Biochemist: The target is the HTH-type transcriptional repressor YvoA: MAATDIIERVRTALAGSSADIPLYKRLKAALEQVILSNALHAGERLPGERILADALGLSRVTVRKSFALLQEDGLLSRRHGARTEIASKVEKTLSTLTSFSEDIRSRGMEPGCIWLSKLISRPSPTEMMALGIGGSEQILRMQRIRTADGKPIAIEIASVPQRYLPAPELVGNSLYEALEARGFLPQRAVQRMRTRAASREDSERLACPPAAPLLVTERRCFLAQGEVVEYCETRYRGDVYDFVFELQR

The starting nanobody, numbered sequentially rather than by an antibody scheme, is: EVQLVESGGGLVQPGRSLTLSCAASGFTVSKSPVGWYRQAPGKQRELVALIDGDYTLYADSVKGRFTISRDNAKNSIYLQMNSLRPEDTALYYCAKSKREGYWDPDESQLYWGQGTQVTVSS

The two are predicted to dock like this:
Amino acid sequence: MAATDIIERVRTALAGSSADIPLYKRLKAALEQVILSNALHAGERLPGERILADALGLSRVTVRKSFALLQEDGLLSRRHGARTEIASKVEKTLSTLTSFSEDIRSRGMEPGCIWLSKLISRPSPTEMMALGIGGSEQILRMQRIRTADGKPIAIEIASVPQRYLPAPELVGNSLYEALEARGFLPQRAVQRMRTRAASREDSERLACPPAAPLLVTERRCFLAQGEVVEYCETRYRGDVYDFVFELQR
Amino acid sequence: EVQLVESGGGLVQPGRSLTLSCAASGFTVSKSPVGWYRQAPGKQRELVALIDGDYTLYADSVKGRFTISRDNAKNSIYLQMNSLRPEDTALYYCAKSKREGYWDPDESQLYWGQGTQVTVSS
Repeated sequence: MAATDIIERVRTALAGSSADIPLYKRLKAALEQVILSNALHAGERLPGERILADALGLSRVTVRKSFALLQEDGLLSRRHGARTEIASKVEKTLSTLTSFSEDIRSRGMEPGCIWLSKLISRPSPTEMMALGIGGSEQILRMQRIRTADGKPIAIEIASVPQRYLPAPELVGNSLYEALEARGFLPQRAVQRMRTRAASREDSERLACPPAAPLLVTERRCFLAQGEVVEYCETRYRGDVYDFVFELQR
Repeated sequence: EVQLVESGGGLVQPGRSLTLSCAASGFTVSKSPVGWYRQAPGKQRELVALIDGDYTLYADSVKGRFTISRDNAKNSIYLQMNSLRPEDTALYYCAKSKREGYWDPDESQLYWGQGTQVTVSS
């Protein structure tokens, strides 16, 4: 993909974002959309910070902040001096993308859920940034307790722009199946994992001790064109759930 | 045939208490996941409380005020509602999950009773 095509895609995405959001965050989201649109593959390069700053009329500090955030998210790597490349993890993550239900069944257990809410709402600032949407767009926010063989193991809060899922009743036991039925199956995902101690609310919902260790994931799922279709925070009981990765060279 | 029949609803003043009952037939309440939902006018049906073995779950809006329980001898499920508020006004439904650990009121995954009306007003 030619550098001018990349710059024009970034300019278009940036122009469509809300002016209420800091510019480096808007640029980060625009670059992310281009990276995940299948226009660029792992090992391909973005224009350098200076070239992007000059072409977009932005400060180099702004562009550097955006690049740093994308590196922190695992979408870019710095190789070969100052050049920045599309990280190979993005493509590998998508090749292993599975639903919670698929994962639980692969472990020999029966998946289930306890729906706490499915609501059409205005997005929070975090949801606006994660989904790449403005504050006037609506989302479907879905909160549930995930179970395996009837036992609670995770609290999930998922947000999907309403244009992909217009009504709560379209979602059954699998969000990915609901999205697929409408032609919006995620193709790629970026996931960050952290830990936290269970709050009182967490421990009651998960039937775990107070302050029990939780594995917390934040996942953003992308369509083929790079639009974010879902943002999901999940808090897993760390004593009963793990993540297994197959790593290759 | 699974059947659930709710009773005990009525008109009550704010701050007072009420106990809802649900007589179950076609299954044993001691071994089944059971719960209470409610639907206020113009709103969607929402989870109030459920019990599944040793696990209990309450909606945030009722925590500390409502208690779910079972009476195995009577094959019945109860909802003790204390410190009632006008916001608790709703049609209350007893429910049983068709499969363990699966509580989704938007699909045919639950058996439902007919409901009993609770109205909290002065």

All structures and effects on binding here are computed predictions, not laboratory measurements.

What would you expect D52Y, G53V, R99Q and G101N together to do to binding?

Structural biologist: Probably strengthen it. In CDR2, Asp52 only grazes target Gly150, whereas the larger Tyr52 lies against target Ile114, Thr147 and Gly150, and binder Val53 also meets that glycine. In CDR3, Gln99 gives up arginine's salt bridge to target Glu110, while position 101 keeps its backbone hydrogen bond to target Cys113. Added nonpolar packing may outweigh the lost bridge, but the pose shifts and no replacement can be credited alone. This becomes the parent sequence.

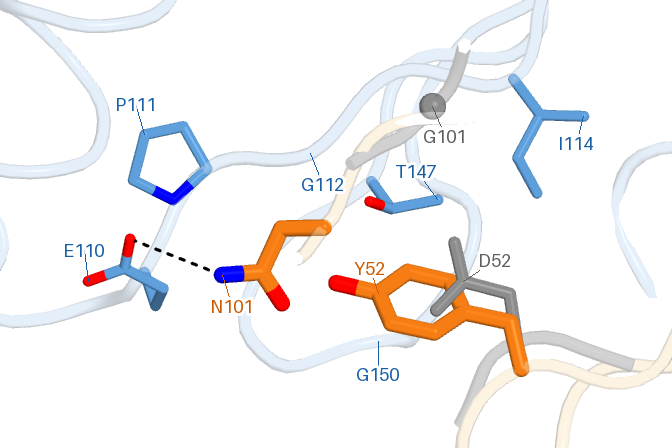
G101N and D52Y near target Ile114, Thr147 and Gly150, with the old binder overlaid on the new pose, old side chains gray, new ones orange and target residues blue. Only one of the repeated predictions is pictured each time, with dashes for its possible hydrogen bonds; the description keeps to bonds found in a majority of the models.

Biochemist: Should the N101Y design bind worse than the parent sequence?

Structural biologist: Yes, far worse, by prediction. Tyr101 keeps the backbone bond to target Cys113 and adds packing against target Glu110, so the contacts don't explain the drop. Asn101 stays.

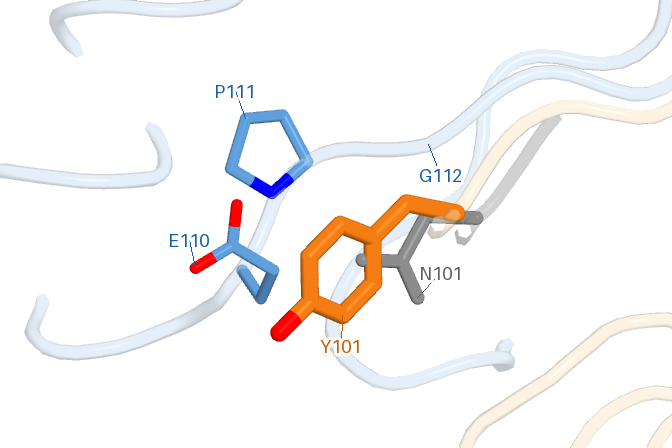
N101Y beside target Glu110, Pro111 and Gly112.

Biochemist: Tell me if combining Y55G, L57I, Y102N and P105M compromises binding.

Structural biologist: Yes, predicted binding suffers. Binder Tyr55 rests against target Ile114, Ile145, Pro152 and Arg205, and glycine holds none of them. Binder Tyr102 covers target Cys113, Trp115, Gly172 and Asn173; asparagine offers hydrogen bonds there without the packing. Losing both rings plausibly costs more than the wider reach of binder Met105 repays.

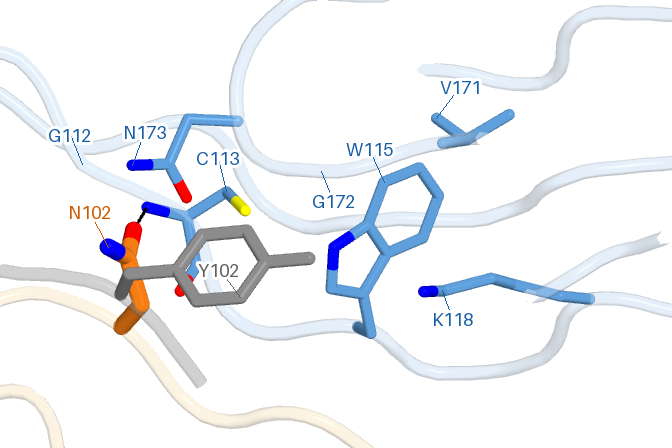
Y102N among target Cys113, Trp115 and Asn173.

Biochemist: If Y55H, Y102F and P105M were the only differences from the parent sequence, would binding remain the same?

Structural biologist: No, it is predicted to fall sharply. Phe102 preserves the packing but, lacking a hydroxyl, loses the hydrogen bonds to target Trp115 and the Gly172 backbone. Binder His55 still bonds to the backbone of target Arg205 but leaves target Ile114 and Ile145. Either loss could matter.

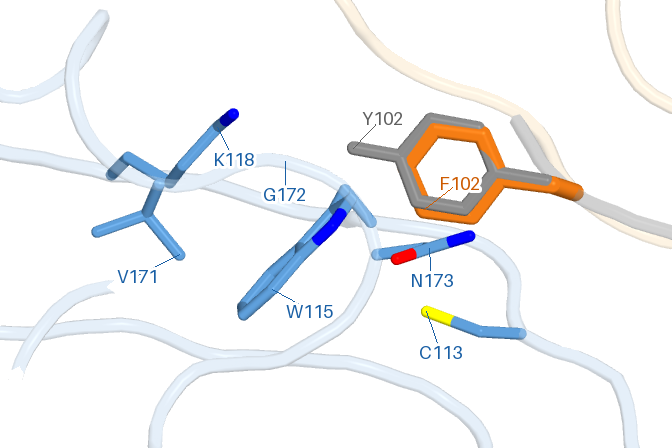
Y102F beside target Trp115 and Gly172.

Biochemist: What should V34M do to binding, if anything?

Structural biologist: Probably strengthen it. Neither valine nor methionine at this CDR1 position touches the target steadily, so any benefit is presumably indirect. Met34 joins the parent sequence.

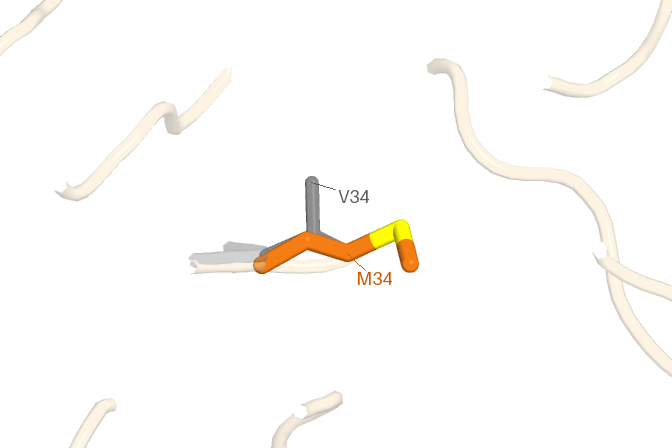
V34M, with no target residue close enough to draw.

Biochemist: Would a design with L50I, Y55R, Y102T and D106T bind worse than that parent sequence?

Structural biologist: Yes, it is expected to. Ile50 only brushes target Ile114, where leucine packs, and binder Arg55 loses tyrosine's hold on target Ile114, Ile145 and Arg205. Binder Thr102 reaches only target Cys113. A charged chain and a short one seem poor substitutes for broad aromatic rings.

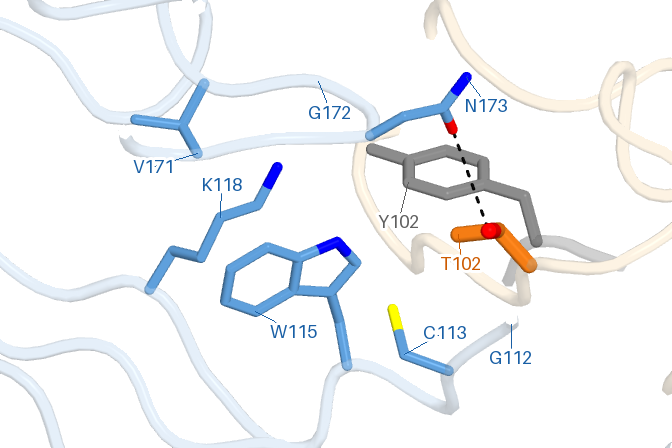
Y102T near target Cys113, Trp115 and Asn173.

Biochemist: Do D54E, S97G and D106N compromise binding?

Structural biologist: They don't; they strengthen it in the model. Binder positions 54 and 97 make no stable contact before or after, and 106 still just grazes target Glu169. Binder Pro33 now settles against target Ile114, perhaps through a loop adjustment, though the cause is unclear. All three enter the parent sequence.

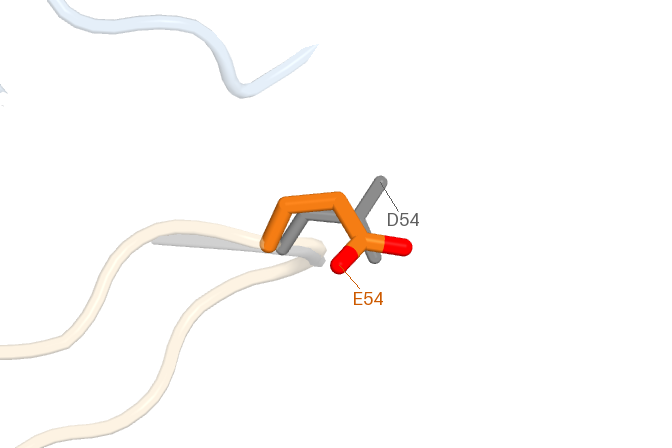
D54E, with no target residue within drawing range.

Biochemist: With only P33I, Y52L, Q99R and Q109Y changed, would binding stay the same?

Structural biologist: No, it would likely decrease. Binder Pro33 and Tyr52 both press on target Ile114; Ile33 hardly reaches it, and Leu52 keeps only target Thr147 and Gly150. The new arginine and tyrosine make glancing contacts. Looser packing on that isoleucine may contribute, although binder Tyr55 picks it up.

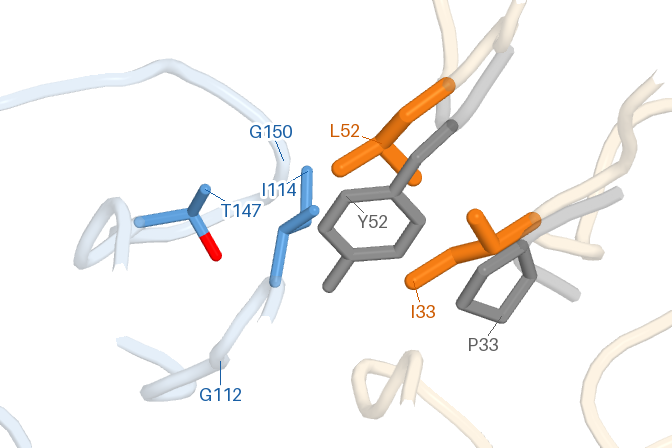
Y52L and P33I around target Ile114, Thr147 and Gly150.

Biochemist: What do you expect from Y102P?

Structural biologist: Probably much weaker binding. Proline retains some packing but loses tyrosine's hydrogen bonds to target Trp115 and Gly172. Binder Asn101 also loses its backbone bond to target Cys113, suggesting that proline's constrained backbone disturbs the pairing of CDR3 with this strand.

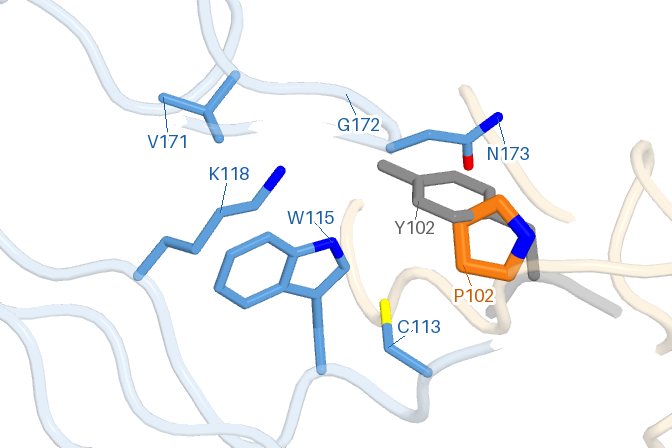
Y102P beside target Cys113, Trp115 and Gly172.

Biochemist: Should Y52F, Y55H, N101D and Y102L give a poorer binder than the parent sequence?

Structural biologist: Yes, poorer in the prediction. Phe52 and His55 retain much of the tyrosines' packing. However, Asp101 puts a negative charge near target Glu110, and binder Leu102 lets go of target Trp115 and Gly172. Repulsion and lost hydrogen bonds are both plausible costs.

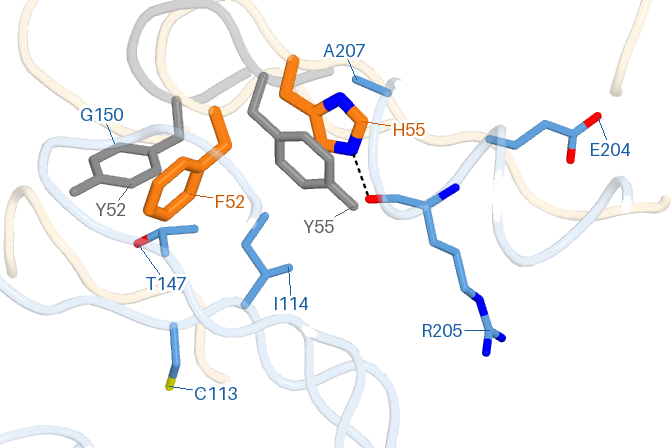
Y55H and Y52F near target Ile114, Thr147 and Arg205.

Biochemist: Tell me whether P33I, Y52L, G97S and Q99R impair binding.

Structural biologist: Yes, modelled binding is impaired. Binder positions 33 and 52 both lose target Ile114, and Leu52 holds only target Gly150. Ser97 has no steady contact, and a new hydrogen bond from binder Arg99 to target Asn173 apparently cannot compensate.

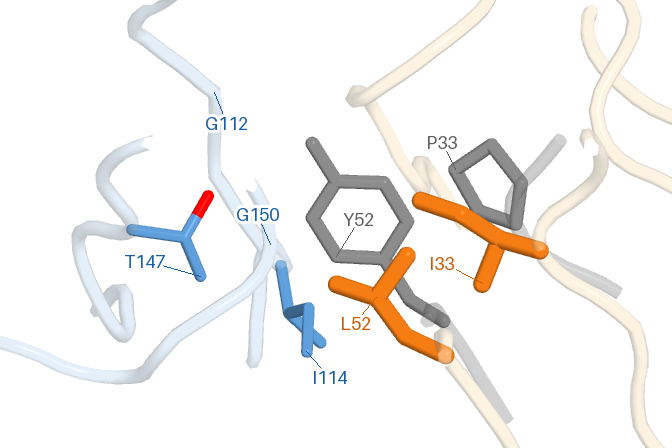
Y52L and P33I beside target Ile114 and Gly150.

Biochemist: If P33I, Y52F, V53A and Q109E were the only replacements, would binding be unchanged?

Structural biologist: Yes, it is predicted to stay about the same. Ile33 and Phe52 ease off target Ile114, and binder Ala53 off target Gly150, but binder Tyr55, Leu57 and Lys63 gain packing. Those gains may balance the losses, and the hydroxyl at binder position 52 seems dispensable in this combination. The parent sequence stays.

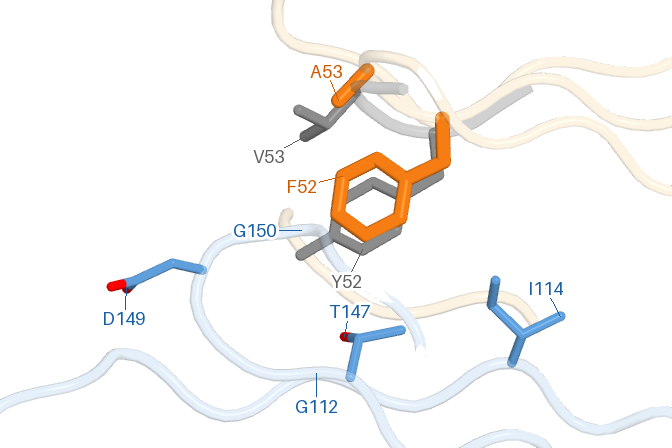
Y52F and V53A near target Ile114, Thr147 and Gly150.

Biochemist: How would you expect V53Y, W103Y and D104A to affect binding?

Structural biologist: They probably weaken it greatly, and the model cannot place this binder reliably. In the parent sequence, Trp103 pairs its backbone with target Cys113 and Trp115 and leans on target Ile114, while binder Asp104 forms a salt bridge with target Lys118. Alanine cannot supply that charge, but the other replacements may also contribute.

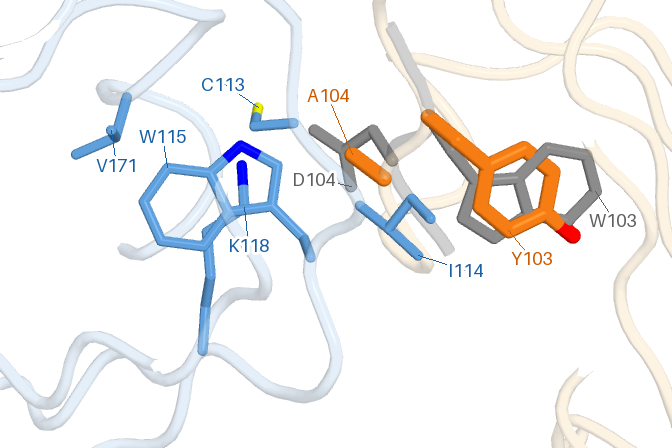
W103Y and D104A with target Ile114, Trp115 and Lys118.

Biochemist: Should the L50Q, Y55A, N101I and Y102N design bind less well than the parent sequence?

Structural biologist: Yes, far less well, by prediction. No trustworthy pose emerges, so its contacts are unknown. It removes the tyrosines that cover target Pro152 and Trp115, which could loosen both loops at once.

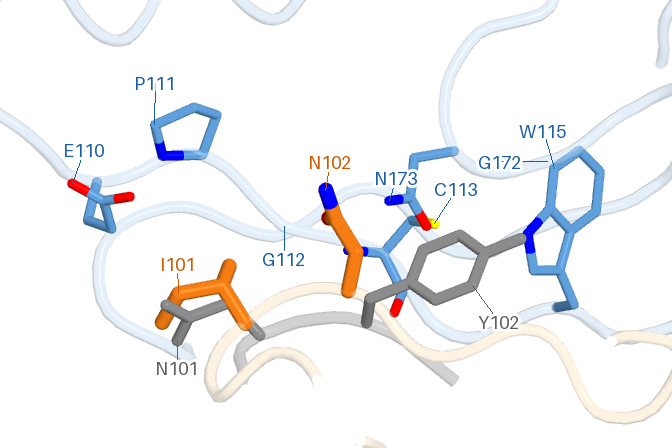
Y102N and N101I with target Glu110, Cys113 and Trp115.

Biochemist: Is binding compromised by Y52N, Y55W, L57M and Y102W?

Structural biologist: Yes, severely in the model. Trp55 packs broadly and Met57 reaches target Leu116, but binder Asn52 loses target Thr147 and Gly150. Binder Trp102 covers the same residues as tyrosine without either hydrogen bond, hinting that aromatic bulk alone is insufficient.

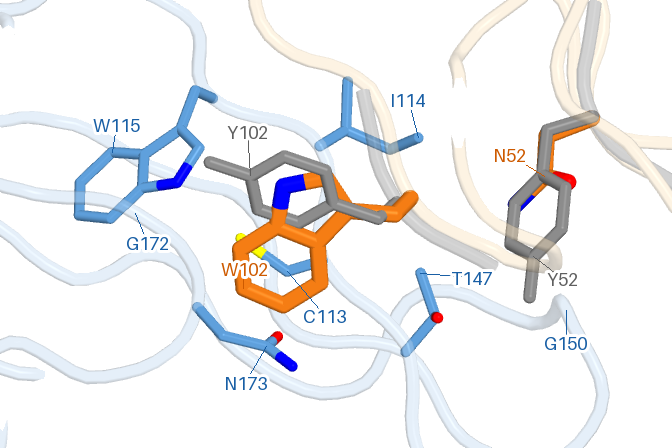
Y102W and Y52N near target Trp115, Thr147 and Gly172.

Biochemist: If Y102H were the only difference, would binding hold steady?

Structural biologist: No, it is expected to decrease. Histidine packs against and hydrogen-bonds to target Asn173 but gives up target Cys113, Trp115 and Gly172. Its smaller ring apparently cannot span the site as tyrosine does.

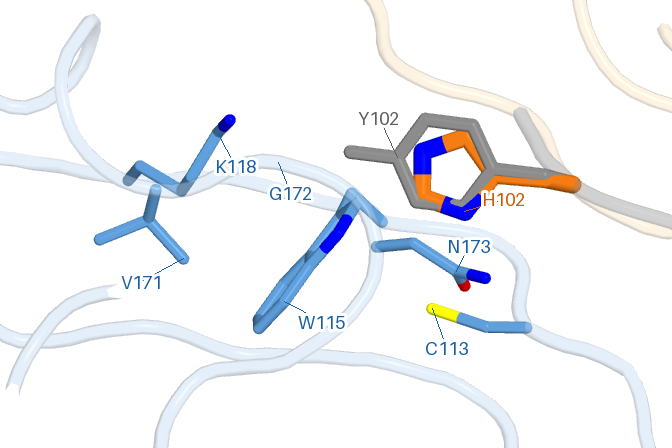
Y102H among target Trp115, Gly172 and Asn173.

Biochemist: What would Y52R, Y55V, N101F and Y102L do to binding?

Structural biologist: Probably weaken it greatly. The predicted placement is too uncertain to read contacts from. Three interface tyrosines disappear, and binder position 101 gains a ring, as in the unfavorable N101Y, but their effects cannot be separated.

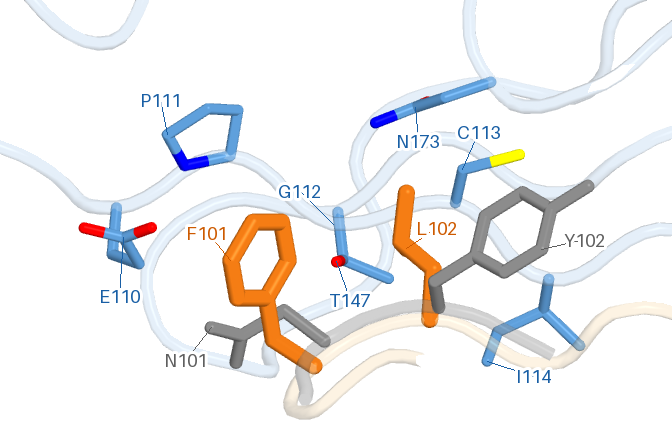
Y102L and N101F laid onto the earlier design's pose, near target Glu110, Cys113 and Asn173.

Biochemist: Which design comes out best overall?

Structural biologist: The one carrying V34M, D52Y, G53V, D54E, S97G, R99Q, G101N and D106N. Its interface is confidently modelled, and it is predicted to bind far better than the starting nanobody.

Its sequence is: EVQLVESGGGLVQPGRSLTLSCAASGFTVSKSPMGWYRQAPGKQRELVALIYVEYTLYADSVKGRFTISRDNAKNSIYLQMNSLRPEDTALYYCAKGKQENYWDPNESQLYWGQGTQVTVSS

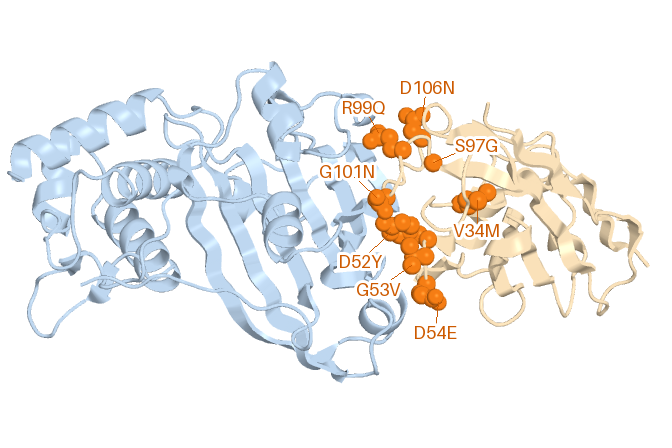
The whole final complex, with the target pale blue, the binder pale orange and side chains that differ from the start as orange spheres.

Biochemist: What does this target want from a binder?

Structural biologist: The predictions favor a CDR3 whose backbone, at positions 101 and 103, pairs with the target strand at Cys113 and Trp115. The clearest side-chain preference is binder Tyr102, whose ring packs while it hydrogen-bonds to target Trp115 and Gly172; every design replacing it fares worse. Binder Trp103 on target Ile114 and the acidic binder Asp104 opposite target Lys118 look worth keeping, although neither is changed alone. The best design also retains binder Pro105 against target Trp115 and binder Lys63 bridging to target Glu204.

In CDR2, the predictions favor an aromatic residue at 52, over target Thr147 and Gly150, and tyrosine at 55, against target Pro152 and Arg205, though both inferences rest on combined replacements. Positions without target contact, such as binder Met34, can help too. The predictions argue against a bulky ring at binder position 101, proline at 102, and stripping the tyrosines from both loops together.